Scientist: The target is a phage gp6-like head-tail connector protein from Bacteroidales, with this sequence: MELPISLELAKAHLRVGDSSHDDELIAAKLEMAFGVAEDATNRTLRTMSVDELPPAVCAAILLILGTLYDNESDNVVGRSVSELSLTAEKLLLPWRITPYGDV

The starting design is a 63-residue minibinder: SADTKNLRQMLAFAEGLIDDPDMGPEEREQAEAVLRLLFYFILLNPDDEELVRDIREAARRLN

Modelled complex:
């Protein structure tokens, strides 16, 4: 299933050039970045089309990916978006849905 | 392409923040972060001359 952020776009952000050495790792960390953003917004984002994915959310996911890739971090469990990227948290906040109907 | 659409949508988002006369410090920080992302892409993918120009113009307007 294709995410609304391509592996090629993710690789360009991470500046890994045309190397395919880390393709599986980057794809896994991109999925993790989507999971973090989905938890923060309470939305299903990974199945959206490119047109449906808000650009602020796209930018936030890429920022989170950058942190996950640059800082080793193979463990996102129990970590908040703000621990990974404060700017990403700010970008995601307007898109958050709560179960209580609270914004 | 899908990548170009993502980049154009992110640029439009940043431009919207910059053009807002009520842009606050948080909105400025978001615009800066998004433009920084876009600059990384054009360094590696300079073929879209119009996108490159538009990104540079947005950065000038932010400063």
């Amino acid at each position: 299933m294709e995410l609304p952020i391509s592996l090629e776009l993710a690789k360009a952000h991470l500046r890994v050039g045309d190397s395919s050495h880390d393709d599986e790792l980057i794809a896994a960390k991109l999925e993790m970045a989507f999971g973090v953003a989905e938890d923060a917004t309470n939305r299903t984002l990974r199945t959206m089309s490119v047109d449906e994915l808000p650009p602020a959310v796209c930018a936030a996911i890429l920022l989170i990916l950058g942190t996950l890739y640059d800082n080793e971090s193979d463990n996102v469990v129990g970590r908040s978006v703000s621990e990974l990227s404060l700017t990403a948290e700010k970008l995601l906040l307007p898109w958050r849905i709560t179960p209580y109907g609270d914004v | 392409s899908a990548d170009t659409k993502n980049l154009r949508q992110m640029l439009a988002f940043a431009e919207g923040l910059i053009d807002d006369p009520d842009m606050g410090p948080e909105e400025r920080e978001q615009a800066e972060a998004v433009l920084r992302l876009l600059f990384y892409f054009i360094l590696l993918n300079p073929d879209d001359e119009e996108l490159v120009r538009d990104i540079r113009e947005a950065a000038r307007r932010l400063n």

Where does it sit on the target?

Colleague: On a mostly helical site. Target residues L9, A12, P55, A56, C58, A59, L62, L63 and L91 form a nonpolar surface, bordered by polar groups such as S6, E8, H13, R15, D51 and K90. The binder covers it with its first two helices. All structures and binding effects here are computed, not measured.

Scientist: Each step makes replacements in the best design so far. Tell me whether E29D, L37R and F41L, in the binder's second helix, affect binding.

Colleague: They seem to: predicted binding weakens greatly. Originally, binder E29 bonds to target T87 and K90, while binder L37 and F41 cover the surface around target H13 and L62. The variant has no reliable placement. Burying a charged arginine is probably costly, but the three effects can't be separated.

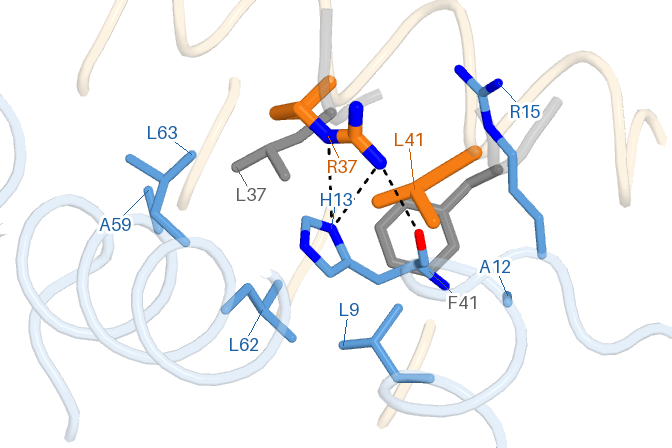
L37R and F41L near target L9, H13, A59 and L62, with old side chains gray, new ones orange and target residues blue. In every panel, a dashed line is a polar contact in that particular model; the text goes by what most predictions agree on, which may be fewer bonds.

Scientist: Does the variant with A2E and D3V, in the first helix, gain or lose affinity?

Colleague: It loses predicted affinity. Binder E2 rests against target V50, and V3 against target E8 and L9, but the hydrogen bond from D3 to target S6 disappears. The added packing apparently doesn't compensate.

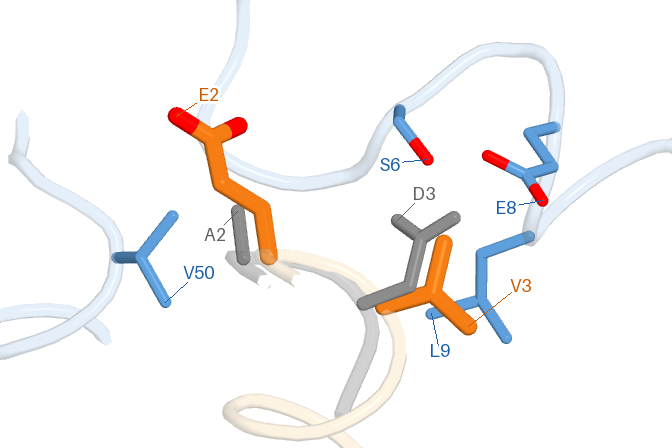
D3V and A2E beside target S6, E8, L9 and V50.

Scientist: Should Q9W with M10V be avoided?

Colleague: Yes, modelled binding drops. The binder sits differently, with position 9 leaving target P55 for A56, L91, P94 and W95. Binder M10 reaches target P55, C58, A59 and L62, whereas the shorter valine meets only P55 and A56. Either replacement could drive the shift.

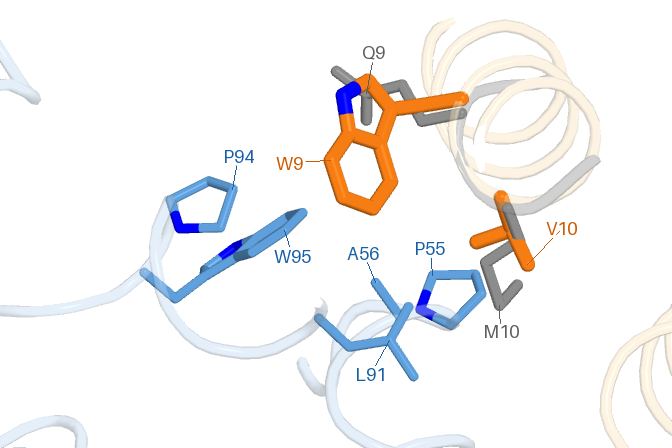
Q9W and M10V near target P55, A56, L91 and W95, with the old binder laid onto the new pose.

Scientist: Is the variant with F13I and F41V a stronger or weaker binder?

Colleague: Weaker, by prediction. Binder F13 lies against target P55, A56 and L91, and binder F41 against target L9, A12, H13 and L62. Smaller, branched side chains may cover these patches less well, though the variant's position is uncertain.

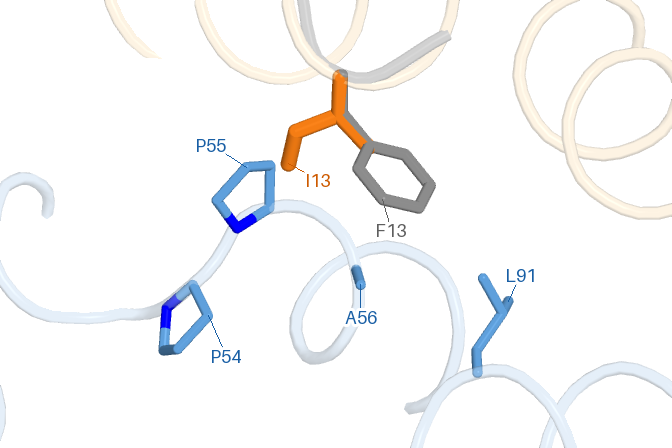
F13I near target P55, A56 and L91, with the variant laid onto the earlier pose.

Scientist: Tell me whether M10S with F41D affects binding.

Colleague: It seems to: computed binding falls sharply, and no dependable pose emerges. Both original side chains touch target L62 and its nonpolar neighbors. Serine and aspartate probably give up that hydrophobic packing, and aspartate may also bury a charge.

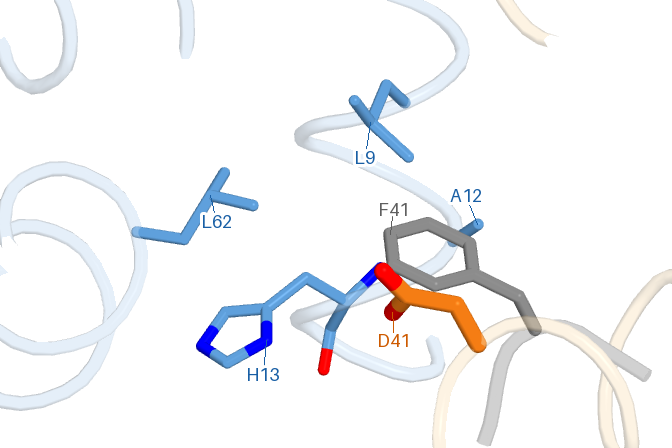
F41D beside target L9, A12, H13 and L62.

Scientist: Does F41L alone gain or lose affinity?

Colleague: Neither; predicted affinity is conserved. Leucine keeps target L9, A12 and H13 and loses L62, so an aromatic ring seems unnecessary here. That points to E29D or L37R for the loss in the first step. F41 stays.

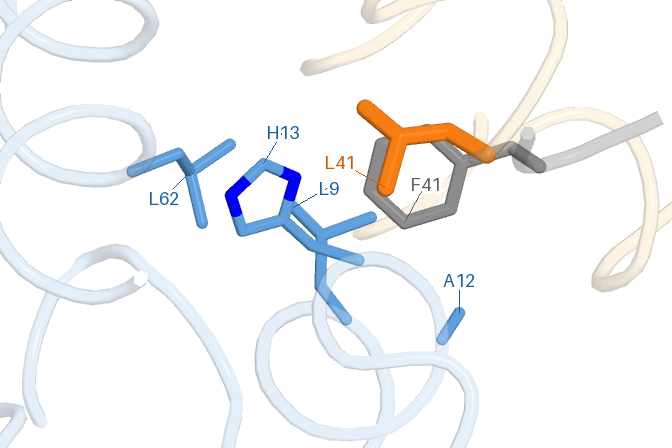
F41L beside target L9, A12, H13 and L62.

Scientist: Should D3N be avoided?

Colleague: Yes, binding is expected to drop. Asparagine is about the size of aspartate but uncharged, so the hydrogen bond to target S6 may work best with a carboxylate. Without a trustworthy pose, that remains an inference.

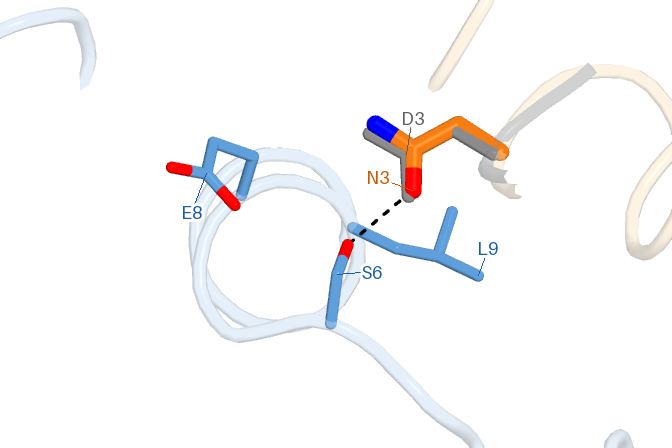
D3N near target S6, E8 and L9.

Scientist: Do E29V, V34R and L44D make a stronger or weaker binder?

Colleague: Much weaker in the prediction, with no clear placement. Valine cannot make the polar bonds of binder E29 to target T87 and K90. The other replacements put charges where binder V34 grazes target A59 and binder L44 meets target A12 and R15. Any of these could contribute.

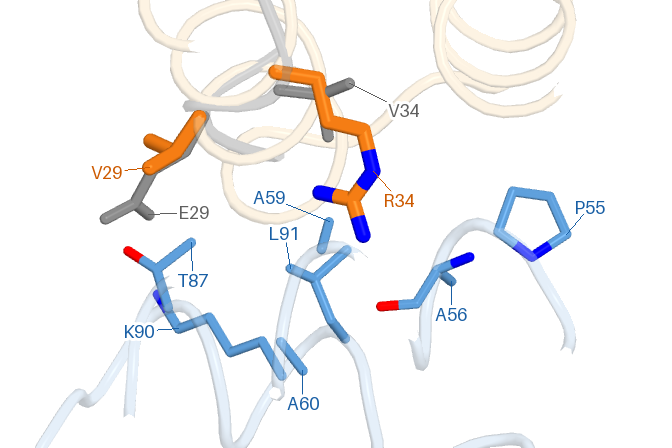
E29V and V34R near target A59, T87, K90 and L91, with the variant laid onto the earlier pose.

Scientist: Tell me whether V34F with L37H affects binding.

Colleague: It seems to: modelled binding weakens greatly, and the new contacts are uncertain. Binder L37 sits among target H13, A59, L62 and L63. A polar histidine may suit that largely nonpolar patch poorly, and phenylalanine at 34 may crowd target A59.

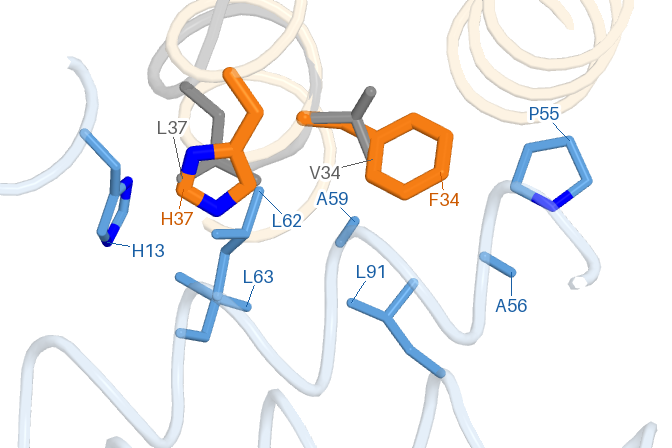
L37H and V34F near target H13, A59, L62 and L63.

Scientist: Does D3Y gain or lose affinity?

Colleague: It loses computed affinity, and the binder can't be placed with confidence. A bulky tyrosine probably cannot reproduce the short aspartate's bond to target S6, which fits the results with valine and asparagine.

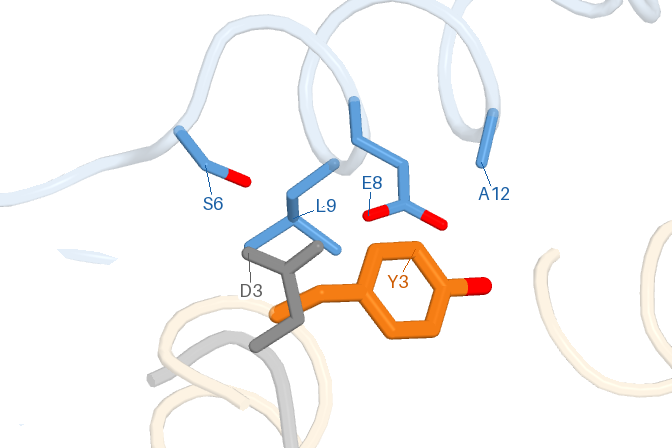
D3Y near target S6, E8, L9 and A12.

Scientist: Should M10I be avoided?

Colleague: Yes, predicted binding drops steeply. Isoleucine is hydrophobic too, but it branches next to the backbone. Reaching target C58, A59 and L62 may require methionine's long, flexible chain, although there is no reliable pose to confirm it. The starting design remains the best so far.

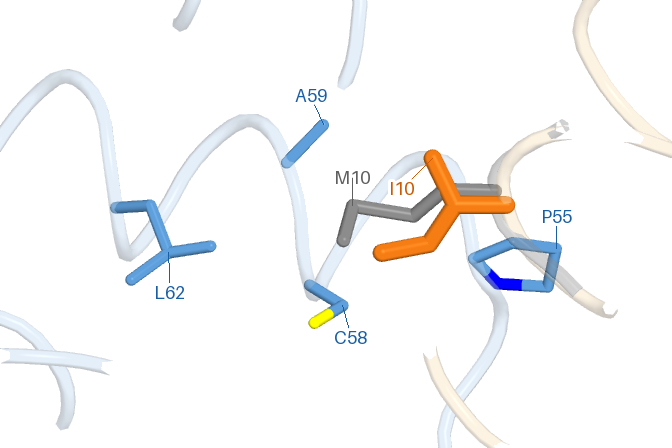
M10I near target P55, C58, A59 and L62, with the variant laid onto the earlier pose.

Scientist: Is the L37I variant a stronger or weaker binder?

Colleague: Much stronger, by prediction, and it becomes the best design so far. Isoleucine keeps target A59 and L62 while losing H13 and L63 in this model. Elsewhere, binder A33 picks up target L63, binder L7 leaves target L9, and binder D3 nears the like charge of target E8. Moving the branch may let the helix seat better, but the contacts alone don't explain so large a gain.

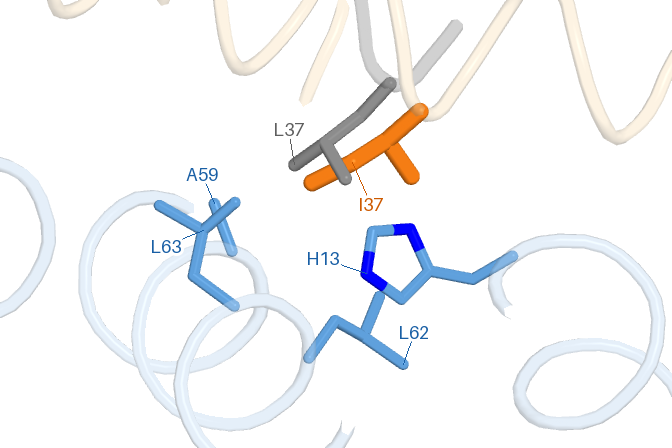
L37I beside target H13, A59, L62 and L63.

Scientist: Tell me whether adding V34I and L43D affects binding.

Colleague: It seems to: predicted binding improves, and both carry forward. The extra carbon at binder position 34 turns a glancing touch on target A59 into packing, and binder N6 gains target C58. Neither residue at 43 holds a steady contact at this step. Better filling near A59 is plausible, but V34I isn't tested alone.

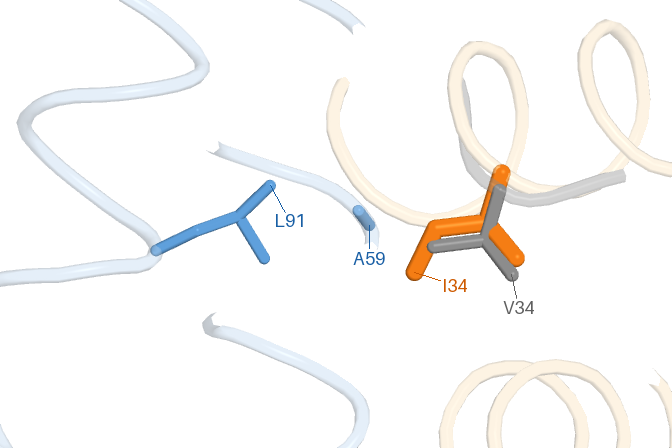
V34I beside target A59 and L91.

Scientist: Does the variant with N6Q, Y40N and L44A gain or lose affinity?

Colleague: It gains predicted affinity, and all three are kept. Binder Q6 retains the hydrogen bond to the backbone of target P4 and trades target L9 for V50. Binder N40 stays against target H13 and R15, as tyrosine does, and adds hydrogen bonds to R15 and the H13 backbone. Binder A44 gives up most packing with target A12 and G17, and binder K5 loses target V50. The new bonds may outweigh those losses, though the credit belongs to the set.

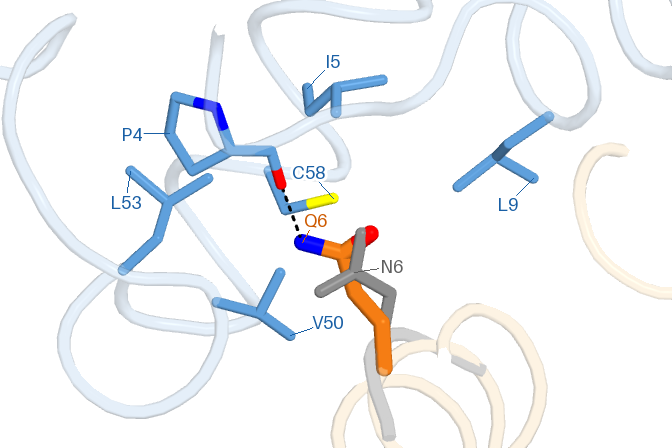
N6Q among target P4, L9, V50 and C58.

Scientist: Should A2V with M10F be avoided?

Colleague: Yes, computed binding drops sharply. Binder F10 touches the same target residues as methionine, and binder V2 gains packing with target E8 and L9 and a backbone hydrogen bond to E8. However, binder D3 loses target S6, and binder Q6 loses target C58. The rigid ring may displace the first helix, or A2V may contribute.

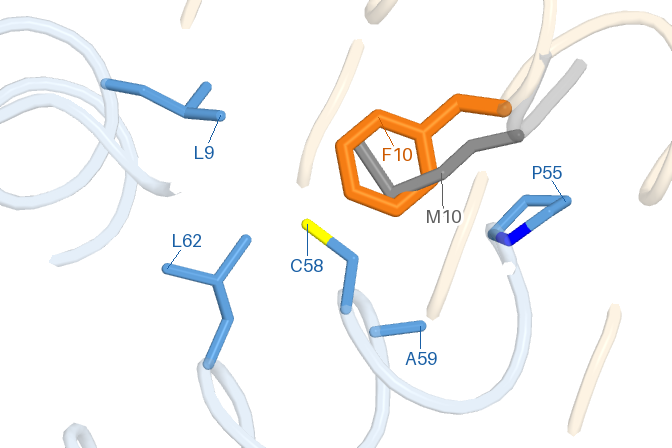
M10F among target L9, P55, C58, A59 and L62.

Scientist: Do E29H and N45H make a stronger or weaker binder?

Colleague: Neither; it is predicted to be about on par, and isn't kept. In this design, binder position 29 only brushes target T87 with either residue. H45, in a binder loop, adds a hydrogen bond to target E8, which may be worth little where water competes.

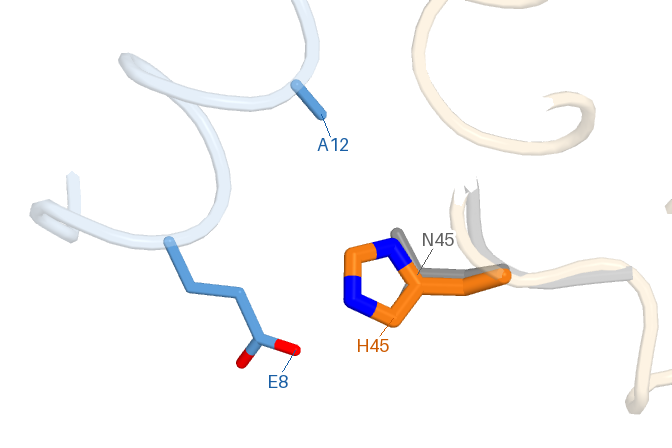
N45H near target E8 and A12.

Scientist: Tell me whether K5Q, E26D and A33S affect binding.

Colleague: They don't appear to in the prediction, so none is kept. Binder position 5 loses its salt bridge to target D51 while position 26 gains one to target K90, and these may cancel. Serine at 33 touches target L63 just as alanine does.

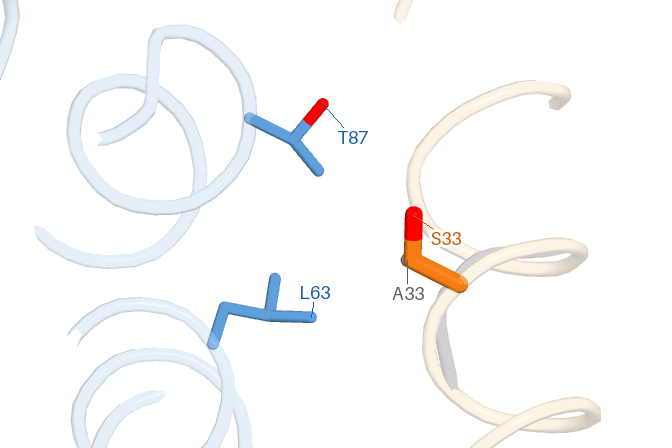
A33S near target L63 and T87.

Scientist: Does D43E gain or lose affinity?

Colleague: Neither; modelled affinity is conserved, and D43 stays. In the best design so far, binder D43 now forms a salt bridge with target R15. Glutamate preserves it, although binder N40 loses its packing against target H13. Either acid seems able to reach.

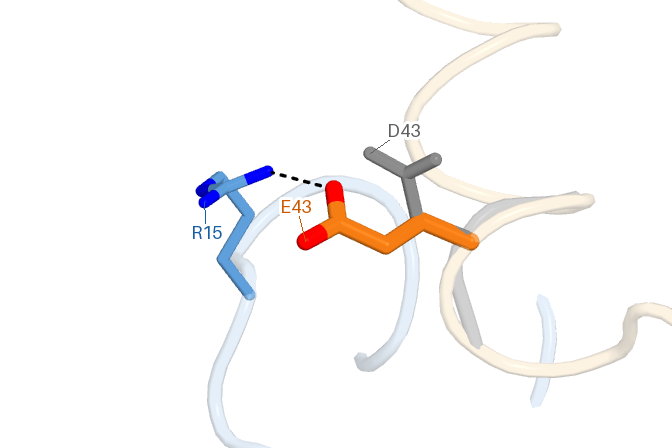
D43E beside target R15.

Scientist: Should I34F with I37L be avoided?

Colleague: Yes, predicted binding drops greatly. Binder F34 spreads from target A59 onto P55, A56 and L91, but position 37 loses target L62 and L63. Binder M10 also loses target C58 and L62, and binder F13 loses target L91, despite some gains at the edges. The ring may wedge its neighbors away, and undoing L37I probably costs something too.

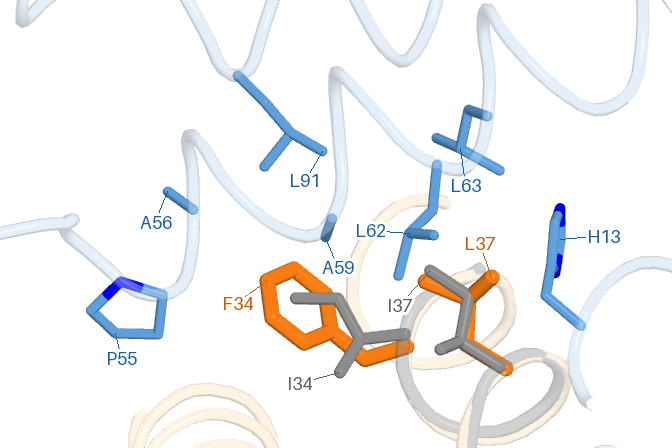
I37L and I34F near target P55, A59, L62, L63 and L91.

Scientist: Which design is best overall?

Colleague: The one carrying N6Q, V34I, L37I, Y40N, L43D and L44A. It is predicted to bind far better than the start, with a confidently modelled interface: SADTKQLRQMLAFAEGLIDDPDMGPEEREQAEAILRILFNFIDANPDDEELVRDIREAARRLN

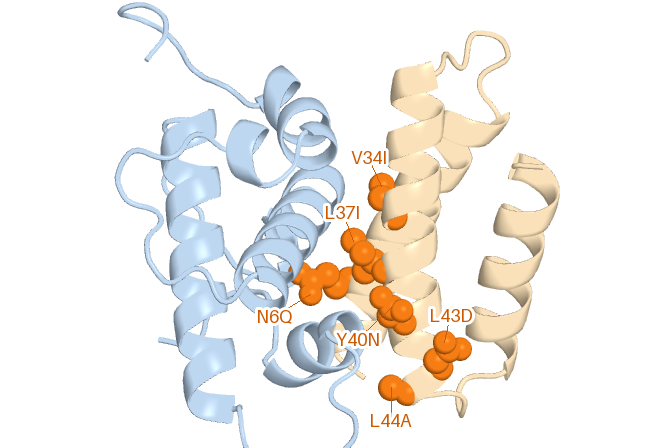
The final complex, with the target pale blue, the binder pale orange and side chains that differ from the start as orange spheres.

Scientist: What does this target want from a binder?

Colleague: The predictions favor a closely fitted nonpolar center over target A59 and L62, with methionine at binder position 10 and isoleucine at 37 and, less certainly, 34. Binder F13 and either phenylalanine or leucine at 41 cover the flanks.

Around that center, they favor binder D3 bonding to target S6. With support only from combined replacements, they also favor binder Q6 at the target's P4 backbone, binder N40 at target H13 and R15, and an acid at 43 facing R15. Binder positions 5, 26, 29, 33 and 45 seem to tolerate the polar replacements tried in the neutral steps.

They argue against replacing D3 or M10 and against combinations that put rings or charges at 34 or 37, or aspartate at 41. Extra contacts alone don't ensure better predicted binding: at the center, side-chain shape appears to matter as much as hydrophobicity.